Side-chain edits to a minibinder against endoribonuclease YbeY

A phenylalanine on a strand of bacterial endoribonuclease YbeY marks the site examined here, with leucines nearby and acidic residues on neighboring strands. No experimental data underlie the structures or binding outcomes below; all are predictions.

Target sequence: MLEIDNQTPLESDFLLLEKIANVLAPTQIIELVLVSDETIREINKDLRGCDYATDVLSFPLEAIPHTPLGSVVINAPLAQTNALKLGHSLENEIALLFIHGVLHLLGYDHEKDKGEQRQKESELIKAFNLPLSLIERTQD

Starting binder, 64 residues: SEERRRRMKAKLEAFIRENPEEVAEAVAKAENGEKMTMEQKRILRKYKMLLAQYLADSDNYIYF

The predicted pose of the binder on its target:
């Protein structure tokens, strides 16, 4: 189940993201937060002491009944820029970042696994007819 | 590390000190399953995030 905090002028029904969240977390609440560069820099500074913008940040939340188990924070302006560079829509870019972020909330860790996250991402990309750009740019 | 935990504890305590009634109300509403405003949800999110980071053994967030 998806809860949305859209702090940007982006207009969307978010139906694709709701479908993705229902597949990945059918009994849990995932929060999506859409922000600008300034807001994600502030979060990064609070958490890491680093003052730079990133495209997505995933963080788990302390368990309280009836509330999200975690948040995926997406830098919408940077996602727009990257979508243009990669030759696909902003909606597709946000969906790719959301998939990656939600998998991290569910305990996938591509830096420590044996390809389980990559495999799961590939399955979701195929299931939702998304571009392969996430696989290419997260490949190590 | 102990320095990270001390830093997170200080941030959590400052947030609660600056917003004591708002945090208490948001937590109580959430636990009772009551409807919340967007501002109450944002207060709760920050409280939950800081608490989770304080309680974690290491950095408890992911970015890319």
């Amino acid at each position: 189940m998806l809860e949305i905090d859209n702090q940007t002028p982006l207009e969307s029904d978010f139906l694709l993201l709701e479908k993705i969240a229902n597949v990945l977390a059918p009994t849990q609440i995932i929060e999506l937060v859409l922000v600008s560069d300034e807001t994600i820099r502030e979060i990064n500074k609070d958490l890491r002491g680093c003052d730079y913008a990133t495209d997505v940040l995933s963080f788990p939340l302390e368990a309280i009944p009836h509330t999200p188990l975690g948040s995926v924070v997406i830098n919408a302006p940077l996602a727009q820029t990257n979508a243009l560079k990669l030759g696909h829509s902003l909606e597709n870019e946000i969906a790719l970042l959301f998939i990656h972020g939600v998998l991290h909330l569910l305990g996938y860790d591509h830096e420590k696994d044996k390809g389980e996250q990559r495999q799961k991402e590939s399955e979701l990309i195929k299931a939702f007819n998304l571009p392969l750009s996430l696989i290419e740019r997260t490949q190590d | 590390s102990e320095e990270r935990r001390r830093r997170m504890k200080a941030k959590l305590e400052a947030f609660i000190r600056e917003n004591p009634e708002e945090v208490a109300e948001a937590v109580a509403k959430a636990e009772n399953g009551e409807k919340m405003t967007m501002e109450q949800k944002r207060i709760l999110r920050k409280y939950k995030m800081l608490l989770a980071q304080y309680l974690a053994d290491s950095d408890n967030y992911i970015y890319f």

In the starting design, the first incumbent, M49 on binder helix 3 rests against that phenylalanine, target F59. On the same helix, R42 and R45 pair with target carboxylates, and K48 reaches the target loop spanning L61 to P68. Binder helix 1 meets target D46 and L47, while the binder's C-terminal tail runs alongside target S58 to P60.

Step 1. Against the target, the M49F variant is predicted to perform worse than the incumbent. Binder M49 lies against target L47 and F59, whereas the variant cannot be placed reliably. A rigid ring may fit this hydrophobic patch less well than an aliphatic chain.

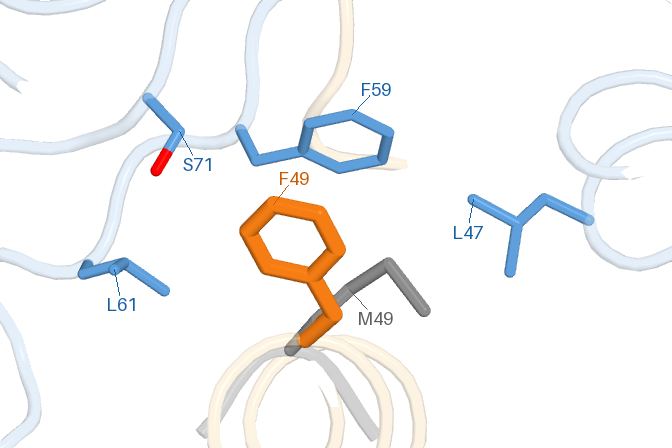
Binder edit M49F, with the old side chain in gray, the new one in orange and target L47, F59, L61 and S71 in blue. The close-ups each come from a single predicted structure, whose polar contacts are dashed; the text follows the consensus of the predictions, so the two can differ.

Step 2. Computed affinity following A30T, K41G, K46Y and K48L decreases sharply relative to the incumbent. No dependable bound structure emerges. Of the replaced residues, binder K48 is the most engaged, hydrogen bonding to target T67 and the backbone of E62 and P68. A leucine side chain cannot donate such bonds, a plausible cause that this combination does not isolate.

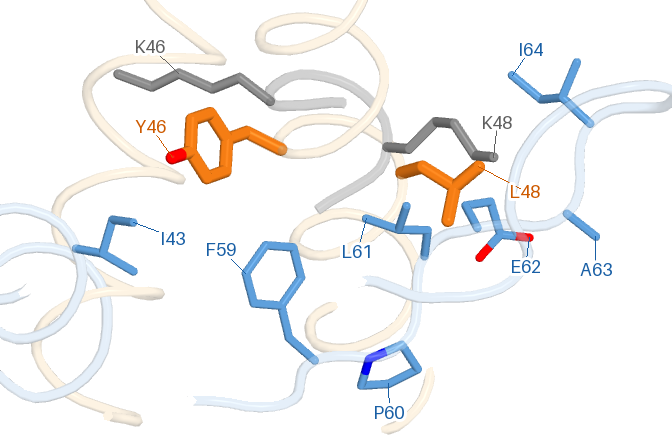
Binder edits K48L and K46Y, superimposed on the earlier pose, near target F59, P60, L61, E62 and I64.

Step 3. K48F, M49I, L55Y and Y63W are evaluated together, and the predicted effect on binding is unfavorable. Binder F48 still contacts target L61, I64 and T67 but loses the lysine's hydrogen bonds, and neighboring helix 3 contacts with that loop lapse. Binder I49 keeps the methionine's partners, while Y55 and W63 make little or no contact. The losses at the loop may outweigh a new salt bridge between binder K41 and target E3.

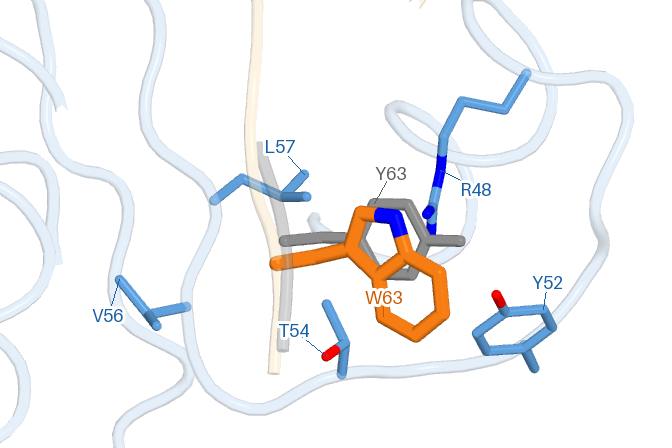
Binder edit Y63W beside target R48, Y52, T54, V56 and L57.

Step 4. The variant carrying K41E and N60V performs far worse than the incumbent in the prediction. Its position on the target is uncertain. Binder K41 lies near target E3, where a glutamate could be repelled, and binder N60 rests on target P60, where a branched valine could distort the tail. Either edit may be responsible.

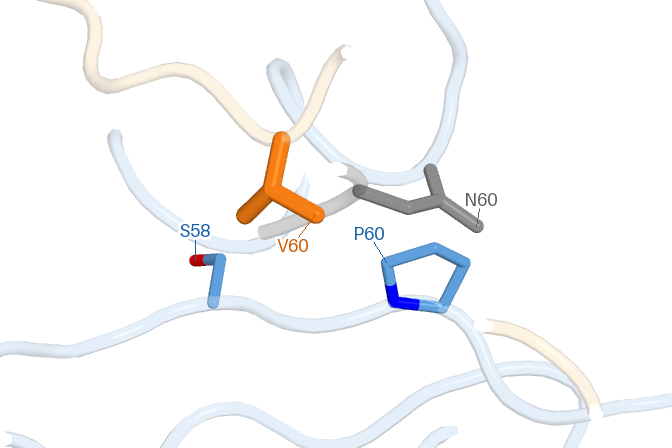
Binder edit N60V, superimposed on the earlier pose, with target S58 and P60.

Step 5. Following A30K, L55M, I62V and F64H, modelled affinity falls steeply from that of the incumbent. Before the edits, binder I62 shares a backbone hydrogen bond with target S58, and the other replaced residues only graze the target. The variant has no trustworthy placement, so contacts cannot identify the cause.

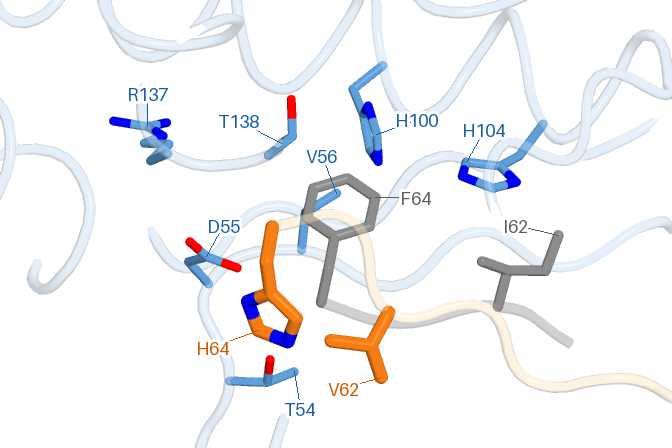
Binder edits F64H and I62V, superimposed on the earlier pose, near target T54, D55, V56, H100 and H104.

Step 6. Y63T is evaluated alone, and the computed call is strongly unfavorable. Binder Y63, in the tail, only brushes target V56 and L57, yet threonine leaves the binding arrangement unresolved. Such slight contacts do not explain so large a loss.

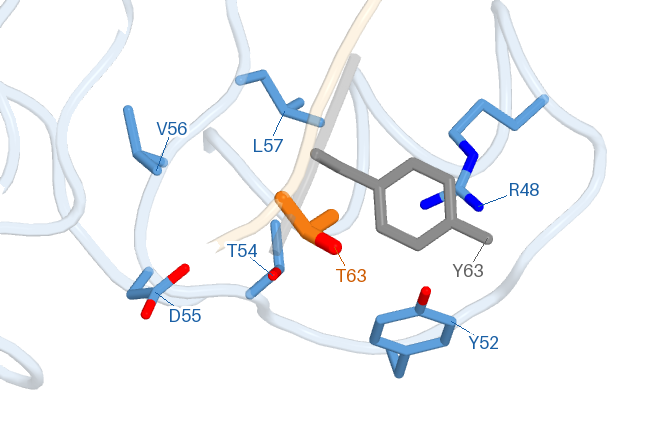
Binder edit Y63T with target R48, Y52, V56 and L57.

Step 7. The variant with I43T and M49I is predicted to perform on par with the incumbent and is not retained. Binder position 43 makes no lasting target contact with either side chain. Binder I49 keeps target F59 and trades L47 for L61, while binder R45 adds packing against target D5. The edits may each be neutral, or their effects may cancel.

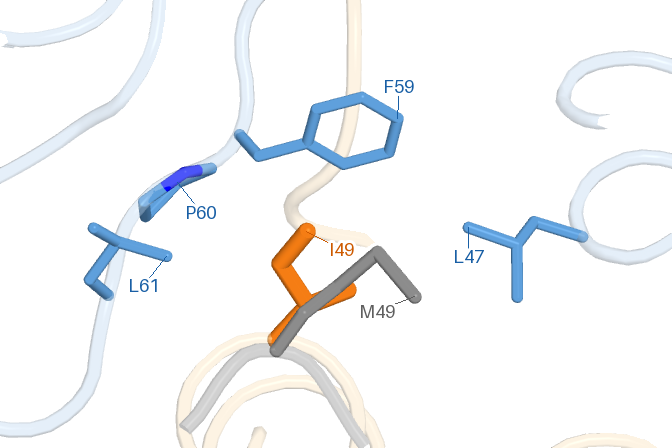
Binder edit M49I among target L47, F59, P60 and L61.

Step 8. Expected affinity following Y63L decreases, with the incumbent as reference. The tyrosine's light contact with target V56 and L57 again gives way to an ill-defined complex. Hydrophobic character alone appears insufficient at this tail position.

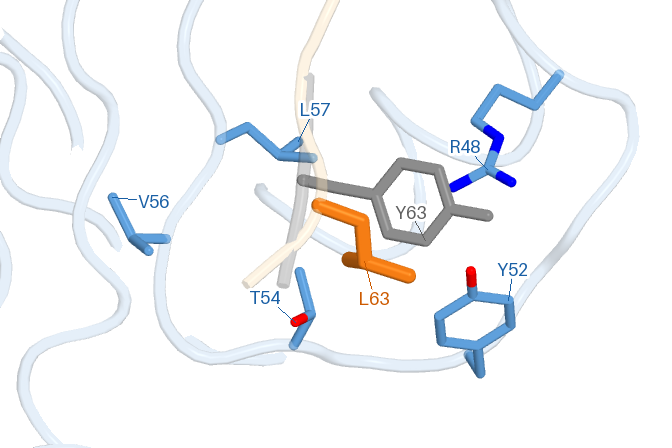
Binder edit Y63L near target R48, Y52, T54, V56 and L57.

Step 9. Q53A and S58D together receive a strongly favorable prediction, and the variant becomes the incumbent. Binder Q53 on helix 3 only skims target L47, and neither new residue contacts the target steadily. The gains lie elsewhere: binder K41 forms a salt bridge with target E3, and binder F64 settles against target E111. The effect seems indirect, perhaps through the seating of the tail, and cannot be assigned to either edit.

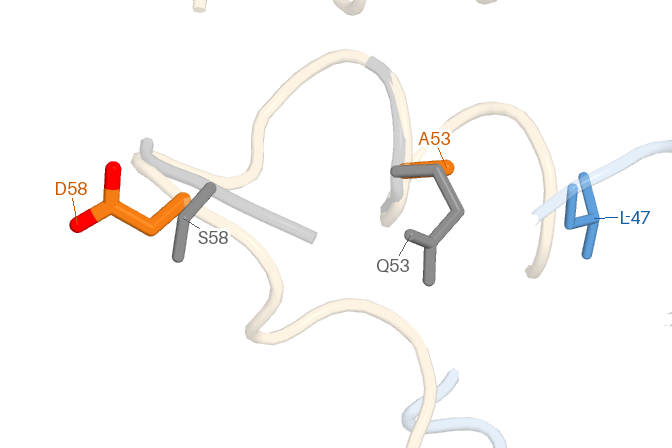
Binder edits Q53A and S58D with target L47.

Step 10. The Y63N variant is computed to bind worse than the new incumbent. In that incumbent, binder Y63 pairs its backbone with target S58 and lies against target P60 and H104. Asparagine has only marginal contact with target V56 and L57, and binder F64 loses its hold on target H104 and E111. The tyrosine ring probably helps position the end of the tail.

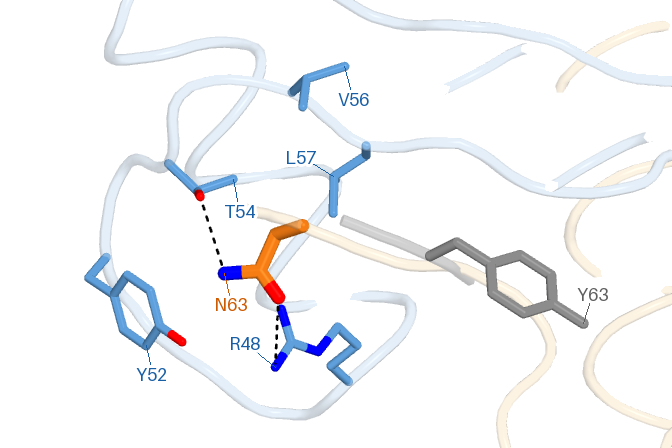
Binder edit Y63N, with the old binder superimposed on the new pose, near target R48, Y52, V56 and L57.

Step 11. Predicted affinity following M49I alone increases, and the edit joins the incumbent. Methionine touches target L47 and F59, whereas isoleucine retains only F59. The backbone pairing of binder K48 with target E62 also disappears, as does packing by binder A52, so the contacts do not explain the gain. A compact aliphatic chain may suit F59, although the tie in step 7 suggests that the benefit depends on the rest of the sequence.

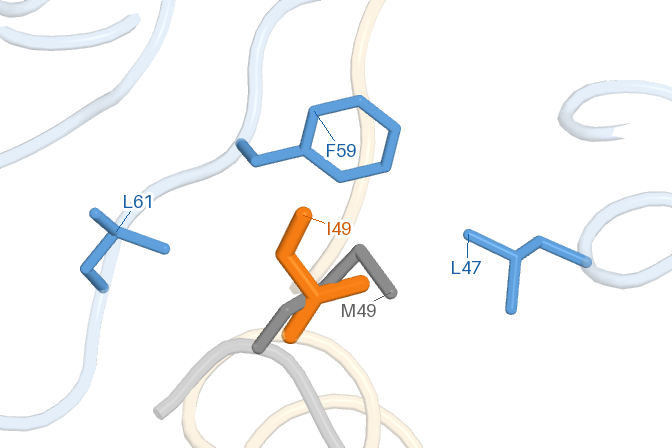
Binder edit M49I with target L47, F59 and L61.

Step 12. For A30G, G33S, D58N and F64K, the modelled effect on binding is strongly unfavorable. Binder K64 keeps the backbone hydrogen bonds to target H100 and H104 and the contact with target R48, but loses the phenylalanine's packing against target E111. The other new residues have no steady partner on the target. Binder K41, L44 and K48 also lose interactions with target E3, T67 and E62, respectively, so the cause may extend beyond the tail.

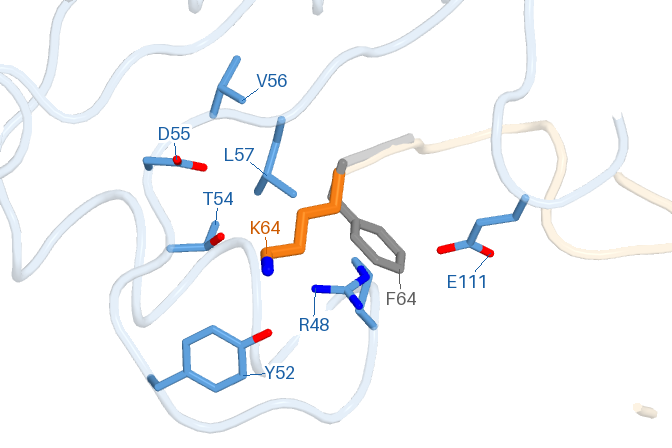
Binder edit F64K beside target R48, D55, V56 and E111.

Step 13. The variant combining K11H, L50F, D58Y and F64I is expected to perform far worse than the incumbent. Binder H11 engages target D46, F50 meets target L47, and the tail gains contacts. However, binder I64 no longer reaches target E111, and binder Y61 loses its hydrogen bond to the target L47 backbone. This step and step 12 both replace binder D58 and F64, suggesting that one or both matter.

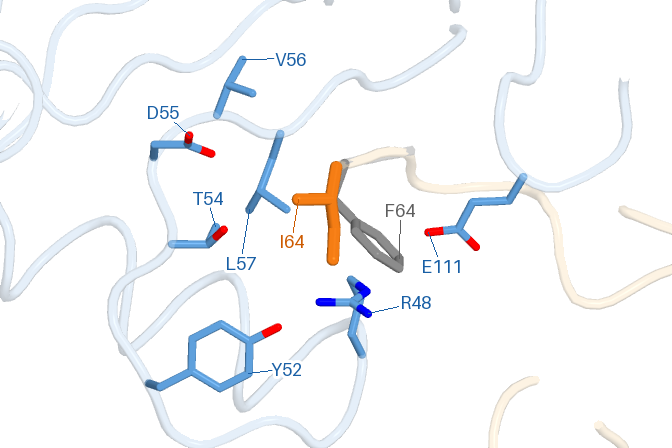
Binder edit F64I beside target R48, V56, L57 and E111.

Step 14. Following E31K, computed affinity is maintained, and the incumbent stays. Binder E31 on helix 2 sits at the fringe of target I64, P65 and H66, and lysine makes no persistent contact there. Binder L51 loses its packing against target E62 at little apparent cost. This peripheral position seems to tolerate either charge.

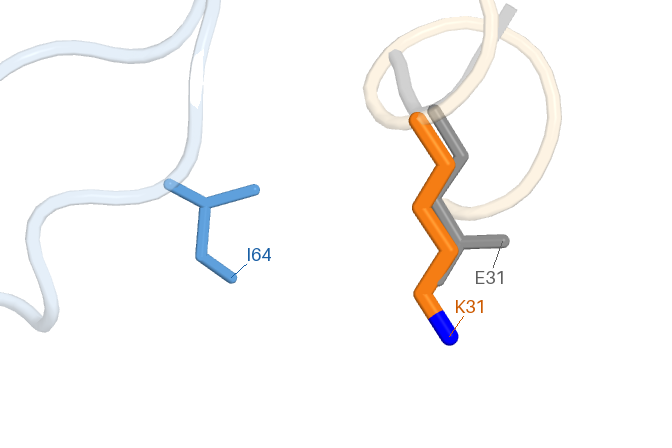
Binder edit E31K near target I64.

Step 15. K46I is evaluated next, and the predicted call is unfavorable. Neither side chain at this helix 3 position holds a target contact. Nearby, however, binder L44 parts from target T67, and binder K48 loses its packing and hydrogen bond with target E62. A β-branched residue here may shift the helix against the target loop.

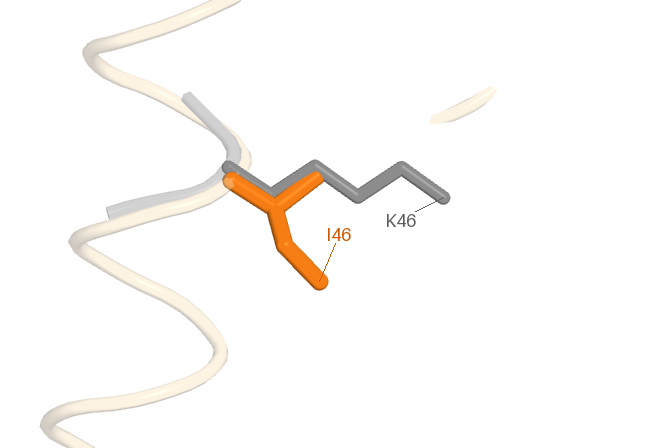
Binder edit K46I, with no target residue close enough to be drawn.

Step 16. The N60L variant is modelled as binding far worse than the incumbent. Binder N60 makes only glancing contact with target P60, and leucine has no steady contact, but binder F64 loses its backbone hydrogen bond to target H104. Asparagine readily adopts turn conformations and may set the path of the tail, an inference also compatible with step 4.

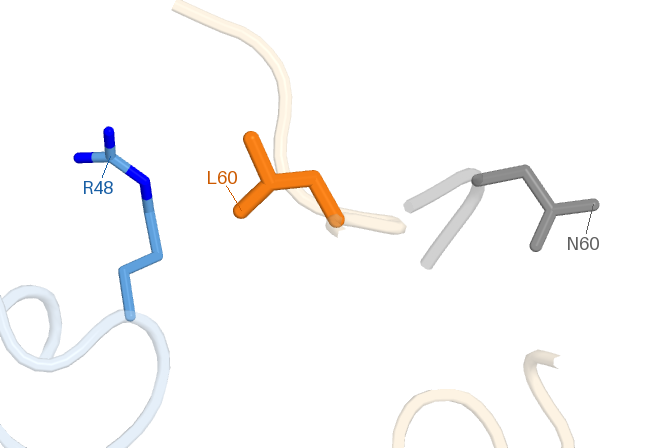
Binder edit N60L, with the old binder superimposed on the new pose, near target R48.

Step 17. Predicted affinity following E2R, E31K, K48R and D57K increases, and the variant becomes the incumbent. Binder R48 preserves the lysine's hydrogen bonds to target T67 and the backbone of E62 and P68, although its packing narrows to target L61 and binder L44 and L51 lose contacts. The other new residues make no sustained contact. Arginine may suit the loop's carbonyls, or added positive charge may complement the acidic site; no single edit can be credited.

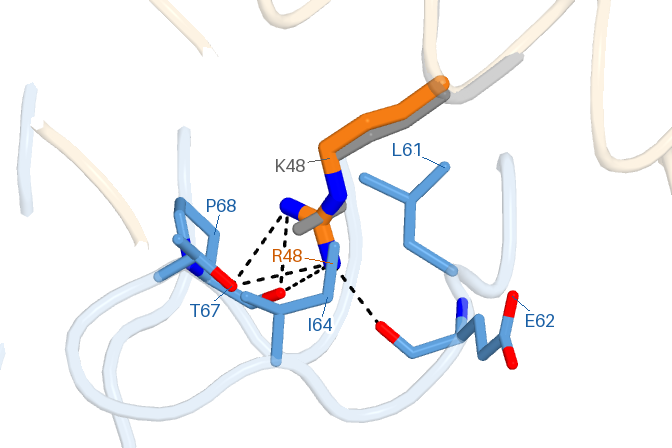
Binder edit K48R with target L61, E62, I64, T67 and P68.

The best design overall is that of step 17, which carries E2R, E31K, K48R, M49I, Q53A, D57K and S58D. It is predicted to bind far better than the starting design, and its interface is modelled with confidence.

Final binder: SRERRRRMKAKLEAFIRENPEEVAEAVAKAKNGEKMTMEQKRILRKYRILLAAYLAKDDNYIYF

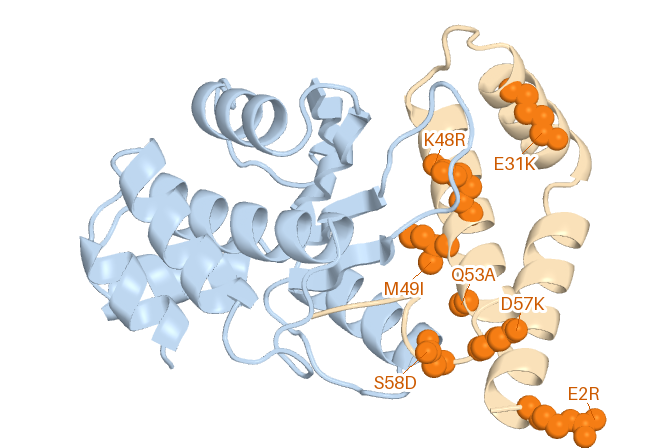
The whole final complex, with the target in pale blue, the binder in pale orange and side chains that differ from the start as orange spheres.

Against YbeY, the predictions favor a basic helix 3 with a small hydrophobic anchor. Binder K41, R42 and R45 pair with the acidic patch of target E3, D5 and E31. Binder position 48 appears to need a long, positively charged hydrogen bond donor, lysine or arginine, for the target loop around E62, T67 and P68. Binder position 49 does best with an aliphatic side chain on target F59: isoleucine is preferred in the later background, and phenylalanine is disfavored.

In the binder tail, the predictions favor asparagine at 60, tyrosine at 63 against target P60 and H104, and, less certainly, phenylalanine at 64 against target R48 and E111. Binder A53 and D58 are favored as a pair despite making little direct contact. Edits to avoid are leucine at 60, isoleucine at 46, and threonine, leucine or asparagine at 63. Hydrophobic residues at 48 and an acid at 41 are also suspect, although they appear only alongside other edits.